# Editing a Minibinder Against an NTF2 Fold Immunity Protein

Our target is the NTF2 fold immunity protein domain-containing protein from *Arthrobacter*.

Target sequence: MKLIAIDVRSKSNDPAVRAFVEFVDAMHDWELKNYSVIAPLLEYRRPAADELEDARRELARIFERHLVRGRGDRRRLDSNGIGYPPTYDADRDVIQLEKSVPGEVTFRYLQMVRPKSKLRFIVRKMADAWRLDRGEIYDARRSKWHQFVI

Starting design, a 93-residue minibinder: MKIFEKIKEIIKEYPKVSLEIEEDEKYNYYDVKLEVYYKPDKEEEKLDDLLTELLILLNPYGIFYKGEEDEGDLKKFTITFKIFKKDEEEEEQ

Computed backbone of the complex, before any changes:
């Protein structure tokens, strides 16, 4: 089955697509901003505890806004995983529709920076909005999908 | 550390990888650096599969950087991590 690439900035995108892109953009902005603040501090062996805590709190707000209730992994919030280039970039990466059924949409996400990971994200319609349920990353060496810690 | 043994096992199949691990003086974290050299006009699916396996192991932990740069006829892909340790302050005995 051929996957159809999504024009992520189209004004005619349906609510599930818009909700997913909003999550991607929030994560992009969060990671880029916080990397730019924290990475130099650690490079020069400067204290970063307050900056790390601020980043954690911001991420928690993103999870509360965008994820299915209870889906945010506590270890992700405590892990301080903040990288460069950003994990998510809707203008860099290719987002494709993999599956769409009533109340559930699966997006294929192709990272266009090395290692060009193949991801997929499941989004569910909740009473108030479409929300991210979970993400997975493909392990080609083992031919299986693993949980991707959002 | 068990995580470093897993990293070494993953990278042993790719001969152009260098790995450096340094502890911070107070053992607050480890600095880890991986460098991989490859030809830019060669398909490197094996490299990307290896790096994906590393990211499955390590993501989302720590502060990390990934970058590419030219090195003559080759490219160099670099990953750096800072892997934080947790101290247990409520140790009973």
């Amino acid at each position: 089955m051929k996957l159809i690439a999504i024009d992520v900035r189209s004004k005619s995108n349906d609510p599930a697509v818009r909700a997913f892109v909003e999550f991607v953009d929030a994560m992009h902005d969060w990671e880029l901003k916080n990397y730019s603040v924290i990475a130099p501090l650690l490079e020069y062996r400067r204290p970063a505890a307050d900056e790390l805590e601020d980043a954690r709190r911001e991420l928690a707000r993103i999870f509360e806004r965008h994820l299915v209730r209870g889906r945010g992994d506590r270890r992700r919030l405590d892990s301080n995983g903040i990288g460069y280039p950003p994990t998510y970039d809707a203008d860099r990466d290719v987002i494709q529709l993999e599956k769409s059924v009533p109340g559930e949409v699966t997006f294929r996400y192709l990272q266009m920076v090395r290692p060009k990971s193949k991801l997929r994200f499941i989004v569910r319609k909740m009473a108030d909005a479409w929300r991210l349920d979970r993400g997975e990353i493909y392990d080609a060496r083992r031919s299986k999908w693993h949980q991707f810690v959002i | 550390m068990k995580i470093f043994e897993k990293i070494k096992e993953i990278i042993k199949e790719y001969p152009k990888v260098s790995l450096e691990i340094e502890e911070d003086e107070k053992y607050n974290y480890y600095d880890v650096k991986l460098e991989v050299y490859y030809k830019p006009d060669k398909e490197e699916e094996k490299l990307d599969d290896l790096l994906t396996e590393l990211l499955i192991l390590l993501n989302p932990y720590g502060i990390f950087y990934k970058g590419e740069e030219d090195e003559g006829d080759l490219k160099k892909f670099t990953i750096t991590f800072k892997i934080f340790k947790k101290d247990e302050e409520e140790e009973e005995q």

Everything that follows is computed: the structures are predicted, and each outcome comes from a model's judgment of the interface, not from a binding experiment.

## Round 1: L50D

We begin on the binder's second helix. The replacement is L50D, and in the parent, L50 has no steady contact with the target. So a greasy residue gives way to an acidic one.

The prediction is no real change, and the parent stays. D50 does form a salt bridge with the target's R141. Elsewhere, though, D24 loses its salt bridge with the target's R45, and K82 comes away from L42. Those losses may offset the new charge pair.

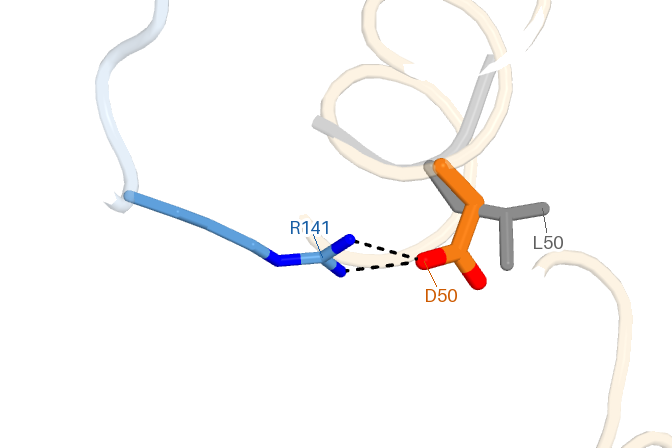
Close-up of L50D with the target's R141; the old side chain is gray, the new one orange and the target blue. Each close-up shows one of several predicted models, with close polar atoms joined by dashes; the description keeps to bonds found in a majority of the models.

## Round 2: Y38D + L47I + D48Y

Three replacements arrive together. Y38, on strand 2, hydrogen-bonds to the target's R114 and lies against it. L47, on helix 2, also rests on R114. Its neighbor D48 makes a salt bridge with R114 and touches P115.

The model predicts a loss, so none of the three is kept. D38 and I47 have no steady target contact. Y48 covers R114, P115 and K116, but it cannot replace the negative charge of D48. That missing charge is a plausible cause, though the trio can't be separated here.

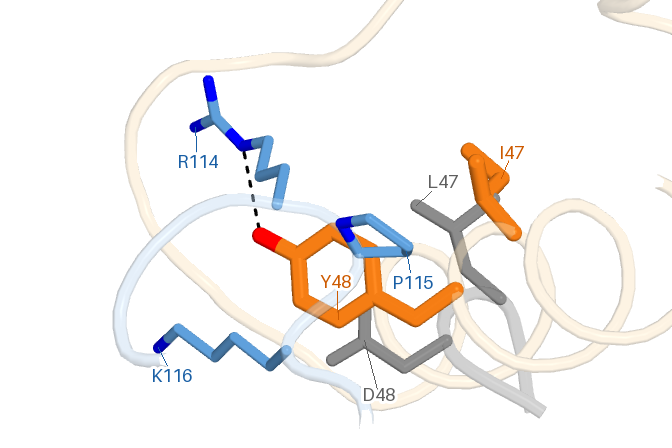
Close-up of D48Y and L47I with the target's R114, P115 and K116.

## Round 3: K82F

On strand 4, K82 lies along the target's L42. K82F swaps a long, charged chain for an aromatic ring.

The modelled interaction holds level, and the parent stands. F82 still covers L42, and Y27 picks up contacts with the target's R45 and R46, including a hydrogen bond to the backbone of R45. Both side chains have enough hydrocarbon to sit against a leucine, which may be why the swap matters so little.

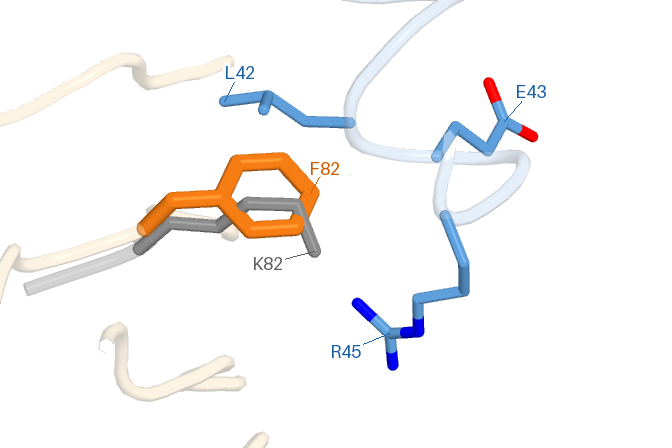
Close-up of K82F with the target's L42, E43 and R45.

## Round 4: T52D + N59A + K66V

Two of these sit on helix 2: T52 rests on the target's I137, and N59 on F148. The third, K66 on strand 3, pairs backbone to backbone with Y84 while its side chain covers P85.

This is a large predicted loss, and the parent is unchanged. D52 only grazes P115, A59 reaches nothing steadily, and V66 keeps the backbone pairing but not the P85 contact. A charged aspartate is a poor match for greasy I137, and alanine is short. How much each replacement costs, we can't say.

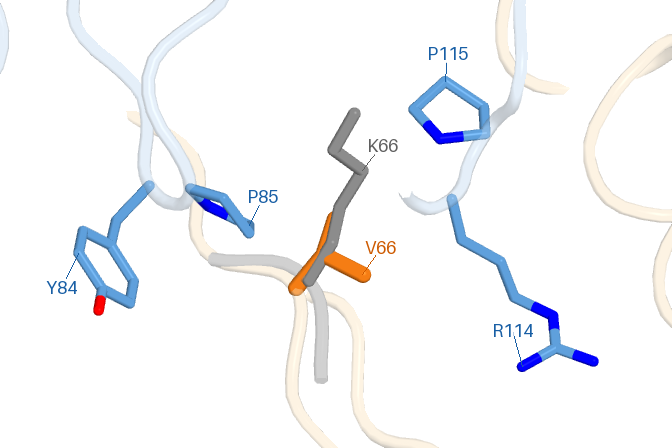
Close-up of K66V with the target's Y84, P85, R114 and P115.

## Round 5: Y38F + E68N + F77Y

All three parent residues meet the target's R114. Y38 hydrogen-bonds to it and lies against it, E68 on strand 3 forms a salt bridge, and F77 on strand 4 rests on it.

The predicted result is a tie, so the parent carries on. F38 and N68 lose their steady contacts, while Y77 stays against R114. Meanwhile Y27 gains a hydrogen bond to the backbone of R45 and touches R46. Perhaps those gains balance the losses around R114.

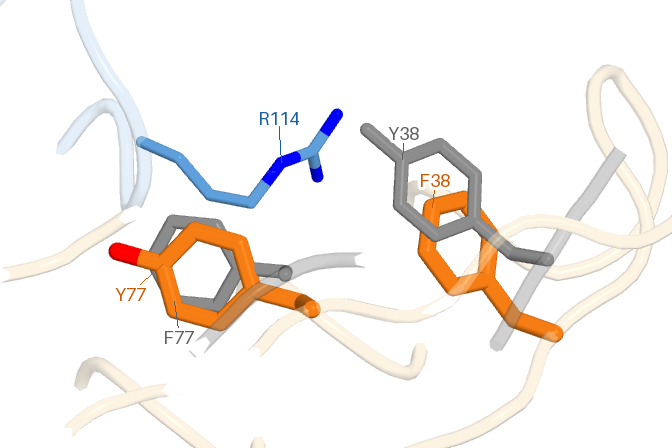
Close-up of F77Y and Y38F with the target's R114.

## Round 6: D48N + F64L + F77P

D48 has its salt bridge with the target's R114 and its contact with P115. F64, in the loop after helix 2, touches I82 and pairs through its backbone with Y84. F77 leans on R114.

The modelled interaction gets weaker, and the parent survives. N48 makes only faint contacts, P77 makes none, and Y38 and E68 lose their bonds to R114 as well. L64 does find Y35, A39 and I82. Asparagine has no charge to offer an arginine, which may be part of the story, but the three changes remain entangled.

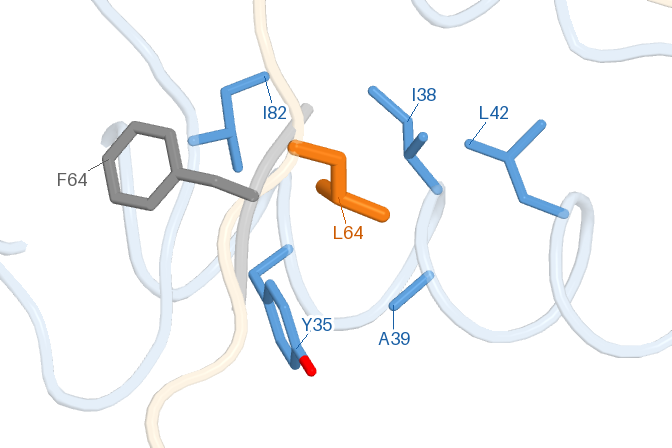
Close-up of F64L with the target's Y35, I38, A39, L42 and I82, the old binder laid onto the new pose.

## Round 7: E13Q + E53L + K66Y

E13, in a loop, forms a salt bridge with the target's R141. E53, on helix 2, has salt bridges with both R141 and R142. K66 is the strand residue beside Y84 and P85.

No meaningful change is predicted, and the parent remains. Q13 keeps a hydrogen bond to R141, but L53 is left with only weak contacts. Y66 retains the backbone pairing and spreads over P85 and P115. An aromatic ring suits prolines well, so it may compensate for the lost charge pairs.

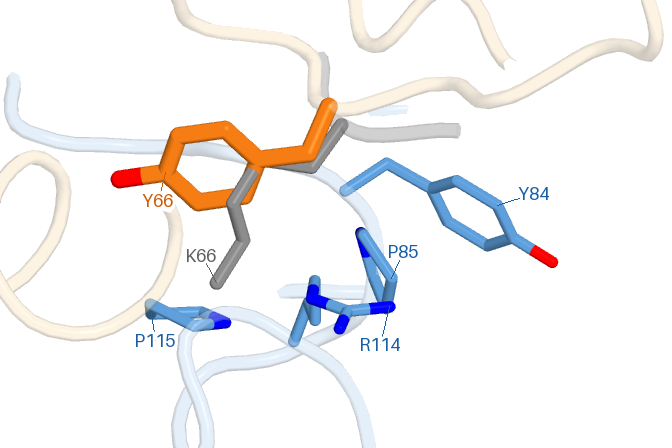
Close-up of K66Y with the target's Y84, P85, R114 and P115.

## Round 8: L50H

Position 50 returns, still with a leucine that has no steady target contact. This time the replacement is histidine.

Here we have a predicted gain, and L50H joins the parent. H50 hydrogen-bonds to the target's R141 and lies against it. Also, T52 gains a hydrogen bond to S117, I63 reaches A39, and F84 reaches N80. Histidine is both polar and aromatic, so it can likely use R141 in two ways at once.

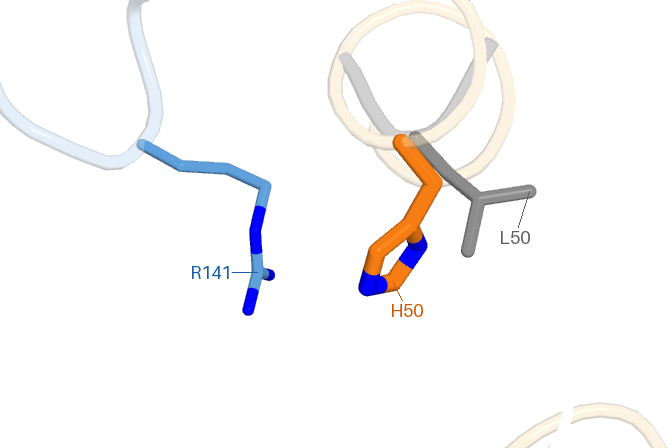
Close-up of L50H with the target's R141.

## Round 9: G62N

G62 sits in the loop between helix 2 and strand 3, where its backbone pairs with the target's S79 and I82. G62N puts a polar side chain there.

The prediction barely moves, so the glycine stays. N62 makes only slight contact with S79, and P60 loses backbone bonds to S79 and G81. F64, however, now meets Y35 and A39. Gains and losses may simply cancel.

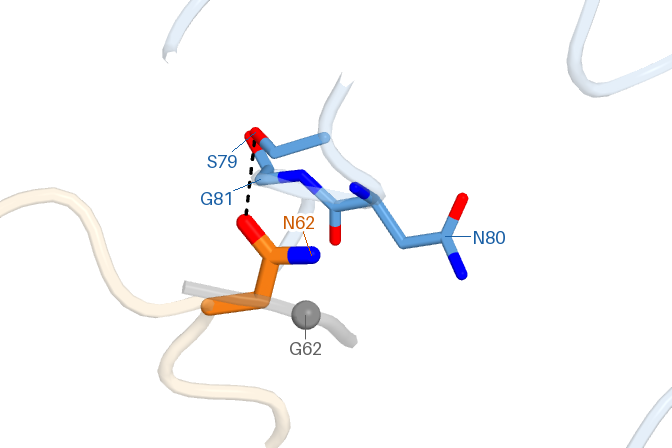
Close-up of G62N with the target's S79, N80 and G81.

## Round 10: Y65P

At the start of strand 3, Y65 lies against the target's Y84: ring against ring. Y65P takes the aromatic side chain away.

The model returns a large predicted loss, and the parent holds. P65 touches P85 instead, and the whole pose shifts. D24 loses R45, T52 loses S117, and K6 ends up near R141, positive facing positive. Proline has neither an aromatic ring nor a backbone N-H to donate, a likely handicap in a strand.

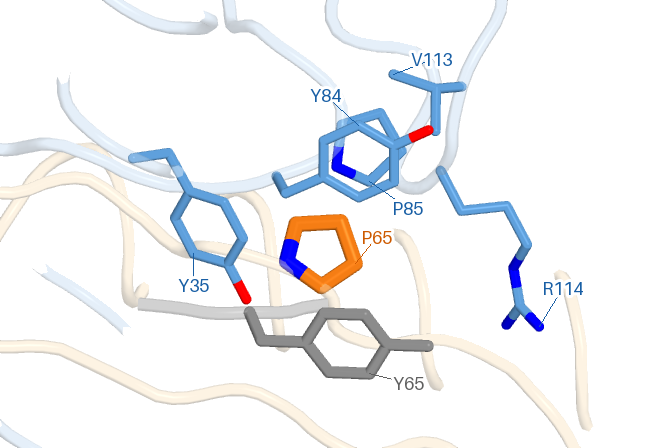
Close-up of Y65P with the target's Y35, Y84, P85, V113 and R114.

## Round 11: T52F + F64L + F84Q

T52 now hydrogen-bonds to the target's S117 and rests on I137. F64 pairs through its backbone with I82 and Y84, and its ring covers I82 and G83. F84, on strand 4, touches L42 and N80.

A predicted loss, and all three are dropped. F52 does spread across P115, I137, Y138 and D139. But L64 now meets only L42, Q84 meets nothing steadily, and the pose shifts. Losing two aromatic rings may outweigh adding one, although the set can't be untangled.

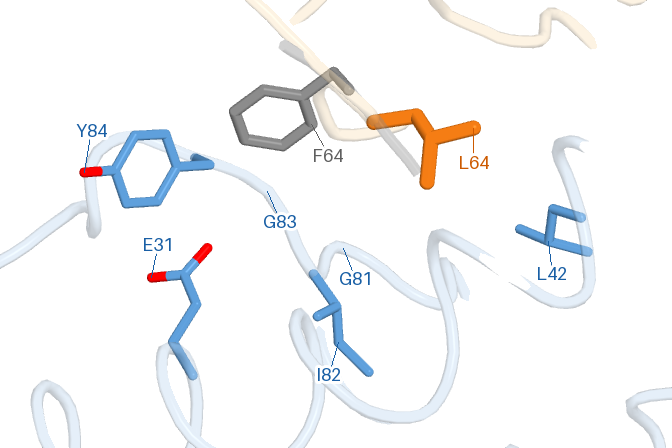
Close-up of F64L with the target's E31, L42, G81, I82, G83 and Y84.

## Round 12: E53L

Now E53L comes alone. In the parent, E53 lies on the target's R141 and forms salt bridges with R141 and R142.

The modelled interaction weakens, and E53 stays. L53 still rests on R141, but both salt bridges are gone, and H50 lets go of R141 too. Leucine carries no charge to answer two arginines, which is the likely reason.

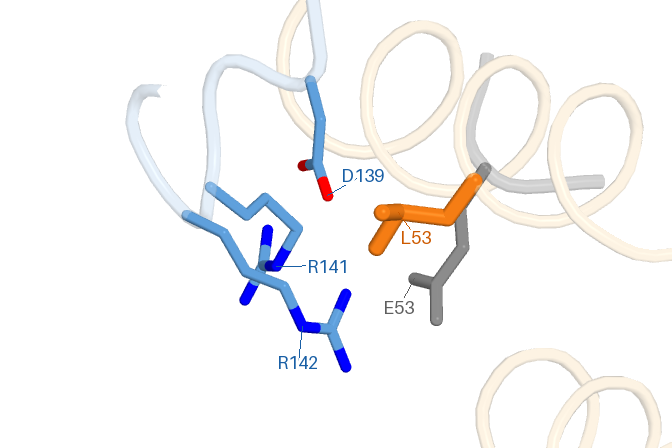
Close-up of E53L with the target's D139, R141 and R142.

## Round 13: S18K + L47I + N59Q

S18, on strand 1, has no steady target contact. L47 just grazes the target's R114, and N59, near the end of helix 2, has only weak contacts with T87, F148 and V149.

This trio brings a predicted gain, and all three enter the parent. K18 still touches nothing steadily, while I47 now rests on R114. Q59 hydrogen-bonds to the backbone of Q147 and V149. The pose shifts too, with E22 taking over from D24 at R45. Glutamine's longer reach is an attractive explanation, but no single replacement is isolated.

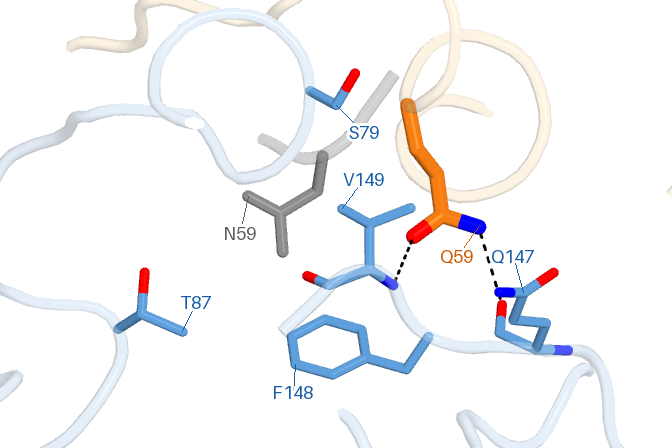
Close-up of N59Q with the target's S79, T87, Q147, F148 and V149.

## Round 14: F77Y

F77 lies against the target's R114. F77Y, tested by itself, keeps the ring and adds a hydroxyl.

The model predicts a gain, and Y77 becomes part of the parent. It stays on R114 and adds a hydrogen bond to that residue's backbone. D24 and Y27 also regain R45, although Y38 and I47 give up their packing against R114. The added hydroxyl probably helps.

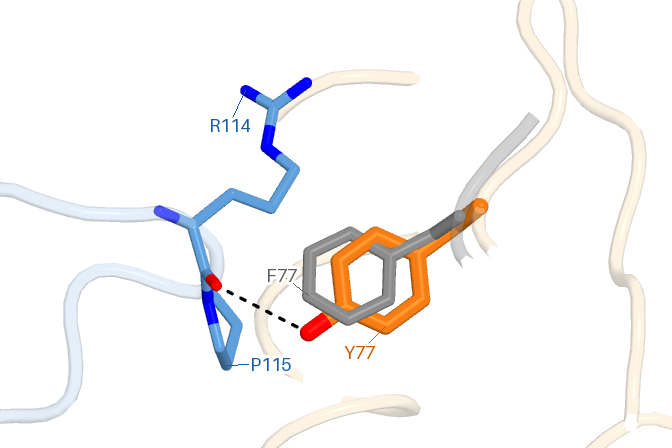
Close-up of F77Y with the target's R114 and P115, the old binder laid onto the new pose.

## Round 15: E13D + E68Q + Y77L

E13 has only a faint contact with the target's R141. E68 holds a salt bridge with R114, and Y77 has its ring and hydrogen bond there.

The predicted loss is large, and the parent is kept. D13 touches nothing steadily, Q68 manages a hydrogen bond to R114, and L77 rests on R114 without bonding. Y27 also leaves R45. Less charge and no hydroxyl around R114 may explain the drop, with the shares unknown.

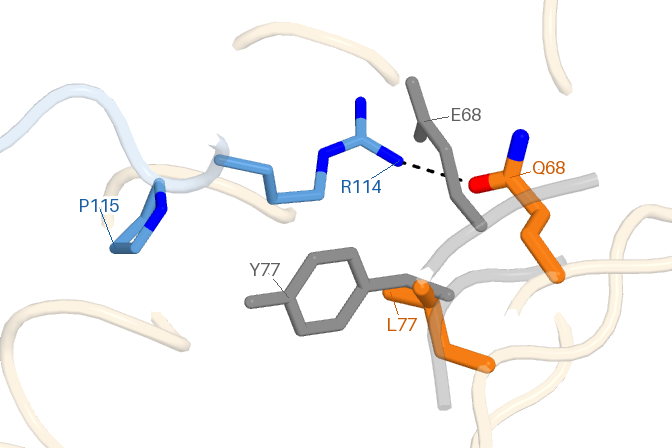
Close-up of Y77L and E68Q with the target's R114 and P115.

## Round 16: G62N

G62N comes back on a different parent. Here G62 makes light contact with the target's S79, N80, G81 and I82.

This time it is a predicted loss, and glycine remains. N62 actually gains a hydrogen bond to the backbone of N80 and sits against S79. Yet I63 loses its backbone pairing with N80, and F84 leaves N80. The new bond seems to cost more than it brings.

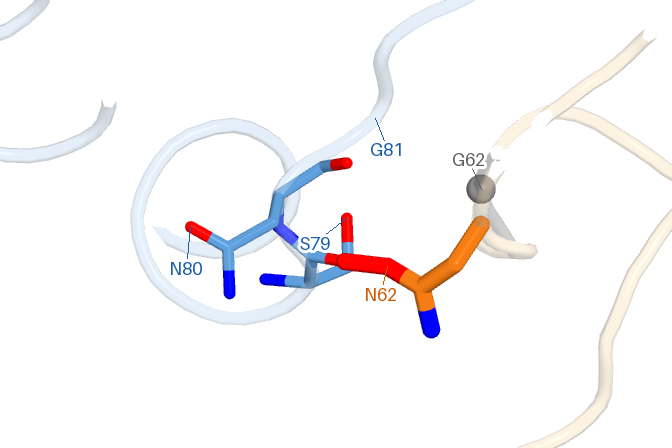
Close-up of G62N with the target's S79, N80 and G81.

## Round 17: Y27K + T52V + Q59E

Y27, in a loop, hydrogen-bonds to the backbone of the target's R45 and covers R45, R46 and P47. T52 bonds to S117 and touches I137. Q59 holds the backbone of Q147 and V149.

The outcome is a predicted loss, and the parent stands. K27 hardly meets R45, V52 rests on P115 and I137 without the S117 bond, and E59 keeps only V149. Lysine beside arginines sets like charges together, a plausible contributor among three.

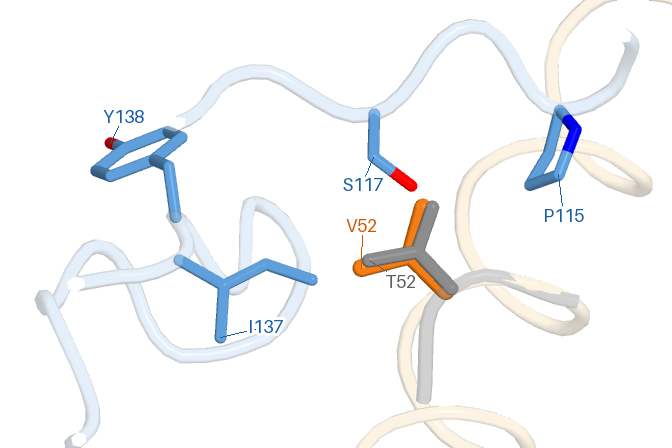
Close-up of T52V with the target's P115, S117, I137 and Y138.

## Round 18: Y65I

Position 65 returns, with its tyrosine against the target's Y84. Y65I keeps a greasy side chain but removes the ring.

The modelled interaction gets weaker, and Y65 stays. I65 turns up against Y35 instead, while D24 and Y27 lose their bonds at R45. Isoleucine has no aromatic face to offer Y84, which probably matters.

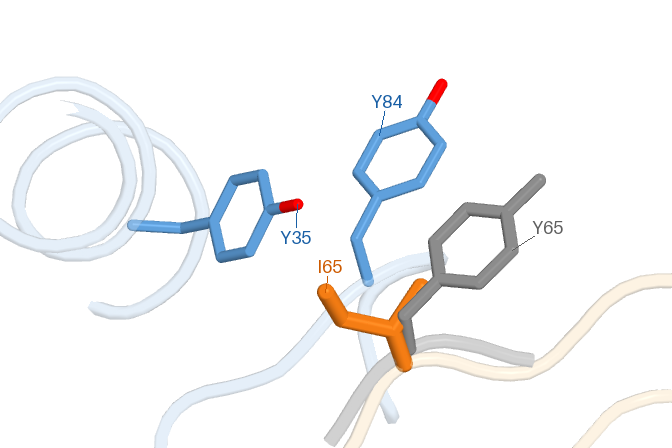
Close-up of Y65I with the target's Y35 and Y84.

## The final design

The best design overall is the parent from round 14: the start plus L50H, S18K, L47I, N59Q and F77Y. Its predicted improvement over the start is large.

Final design: MKIFEKIKEIIKEYPKVKLEIEEDEKYNYYDVKLEVYYKPDKEEEKIDDHLTELLILLQPYGIFYKGEEDEGDLKKYTITFKIFKKDEEEEEQ

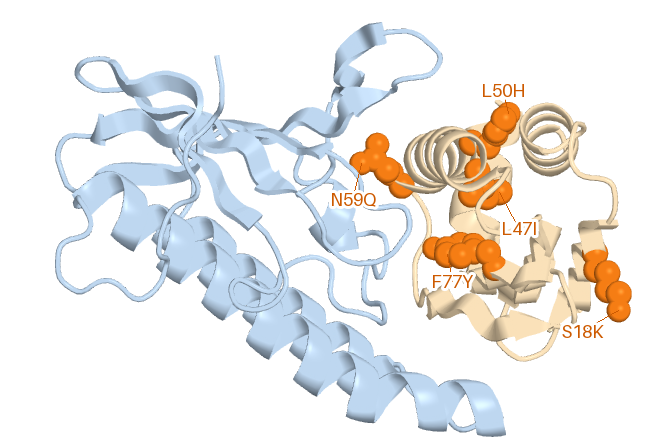
The whole final complex, with the target pale blue, the binder pale orange and the side chains that differ from the start as orange spheres.

## What this target wants from a binder

The target presents arginines, and the predictions favor answering them with acid. E53, facing R141 and R142, has the clearest support, because replacing it alone brings a predicted loss. E44, D48 and E68 serve R114, and D24 and E22 serve R45, but the evidence there is contacts or mixed sets. Avoid adding positive charge nearby.

At position 50, the predictions prefer histidine to leucine, while aspartate only ties with leucine. At 77, tyrosine is favored over phenylalanine; leucine and proline appear only in losing sets.

Position 65 wants an aromatic ring against Y84: proline and isoleucine each lose alone. F64 looks worth keeping, though leucine was tried there only in company. Next door, keep G62, since asparagine is level at best.

Position 59 seems to want glutamine, reaching the backbone of Q147 and V149, and T52 suits the spot between S117 and I137. Both rest on combined changes. Position 82 is forgiving: lysine and phenylalanine both cover L42. As for S18K and L47I, they ride along with a gain, and nothing here shows that either one earns it.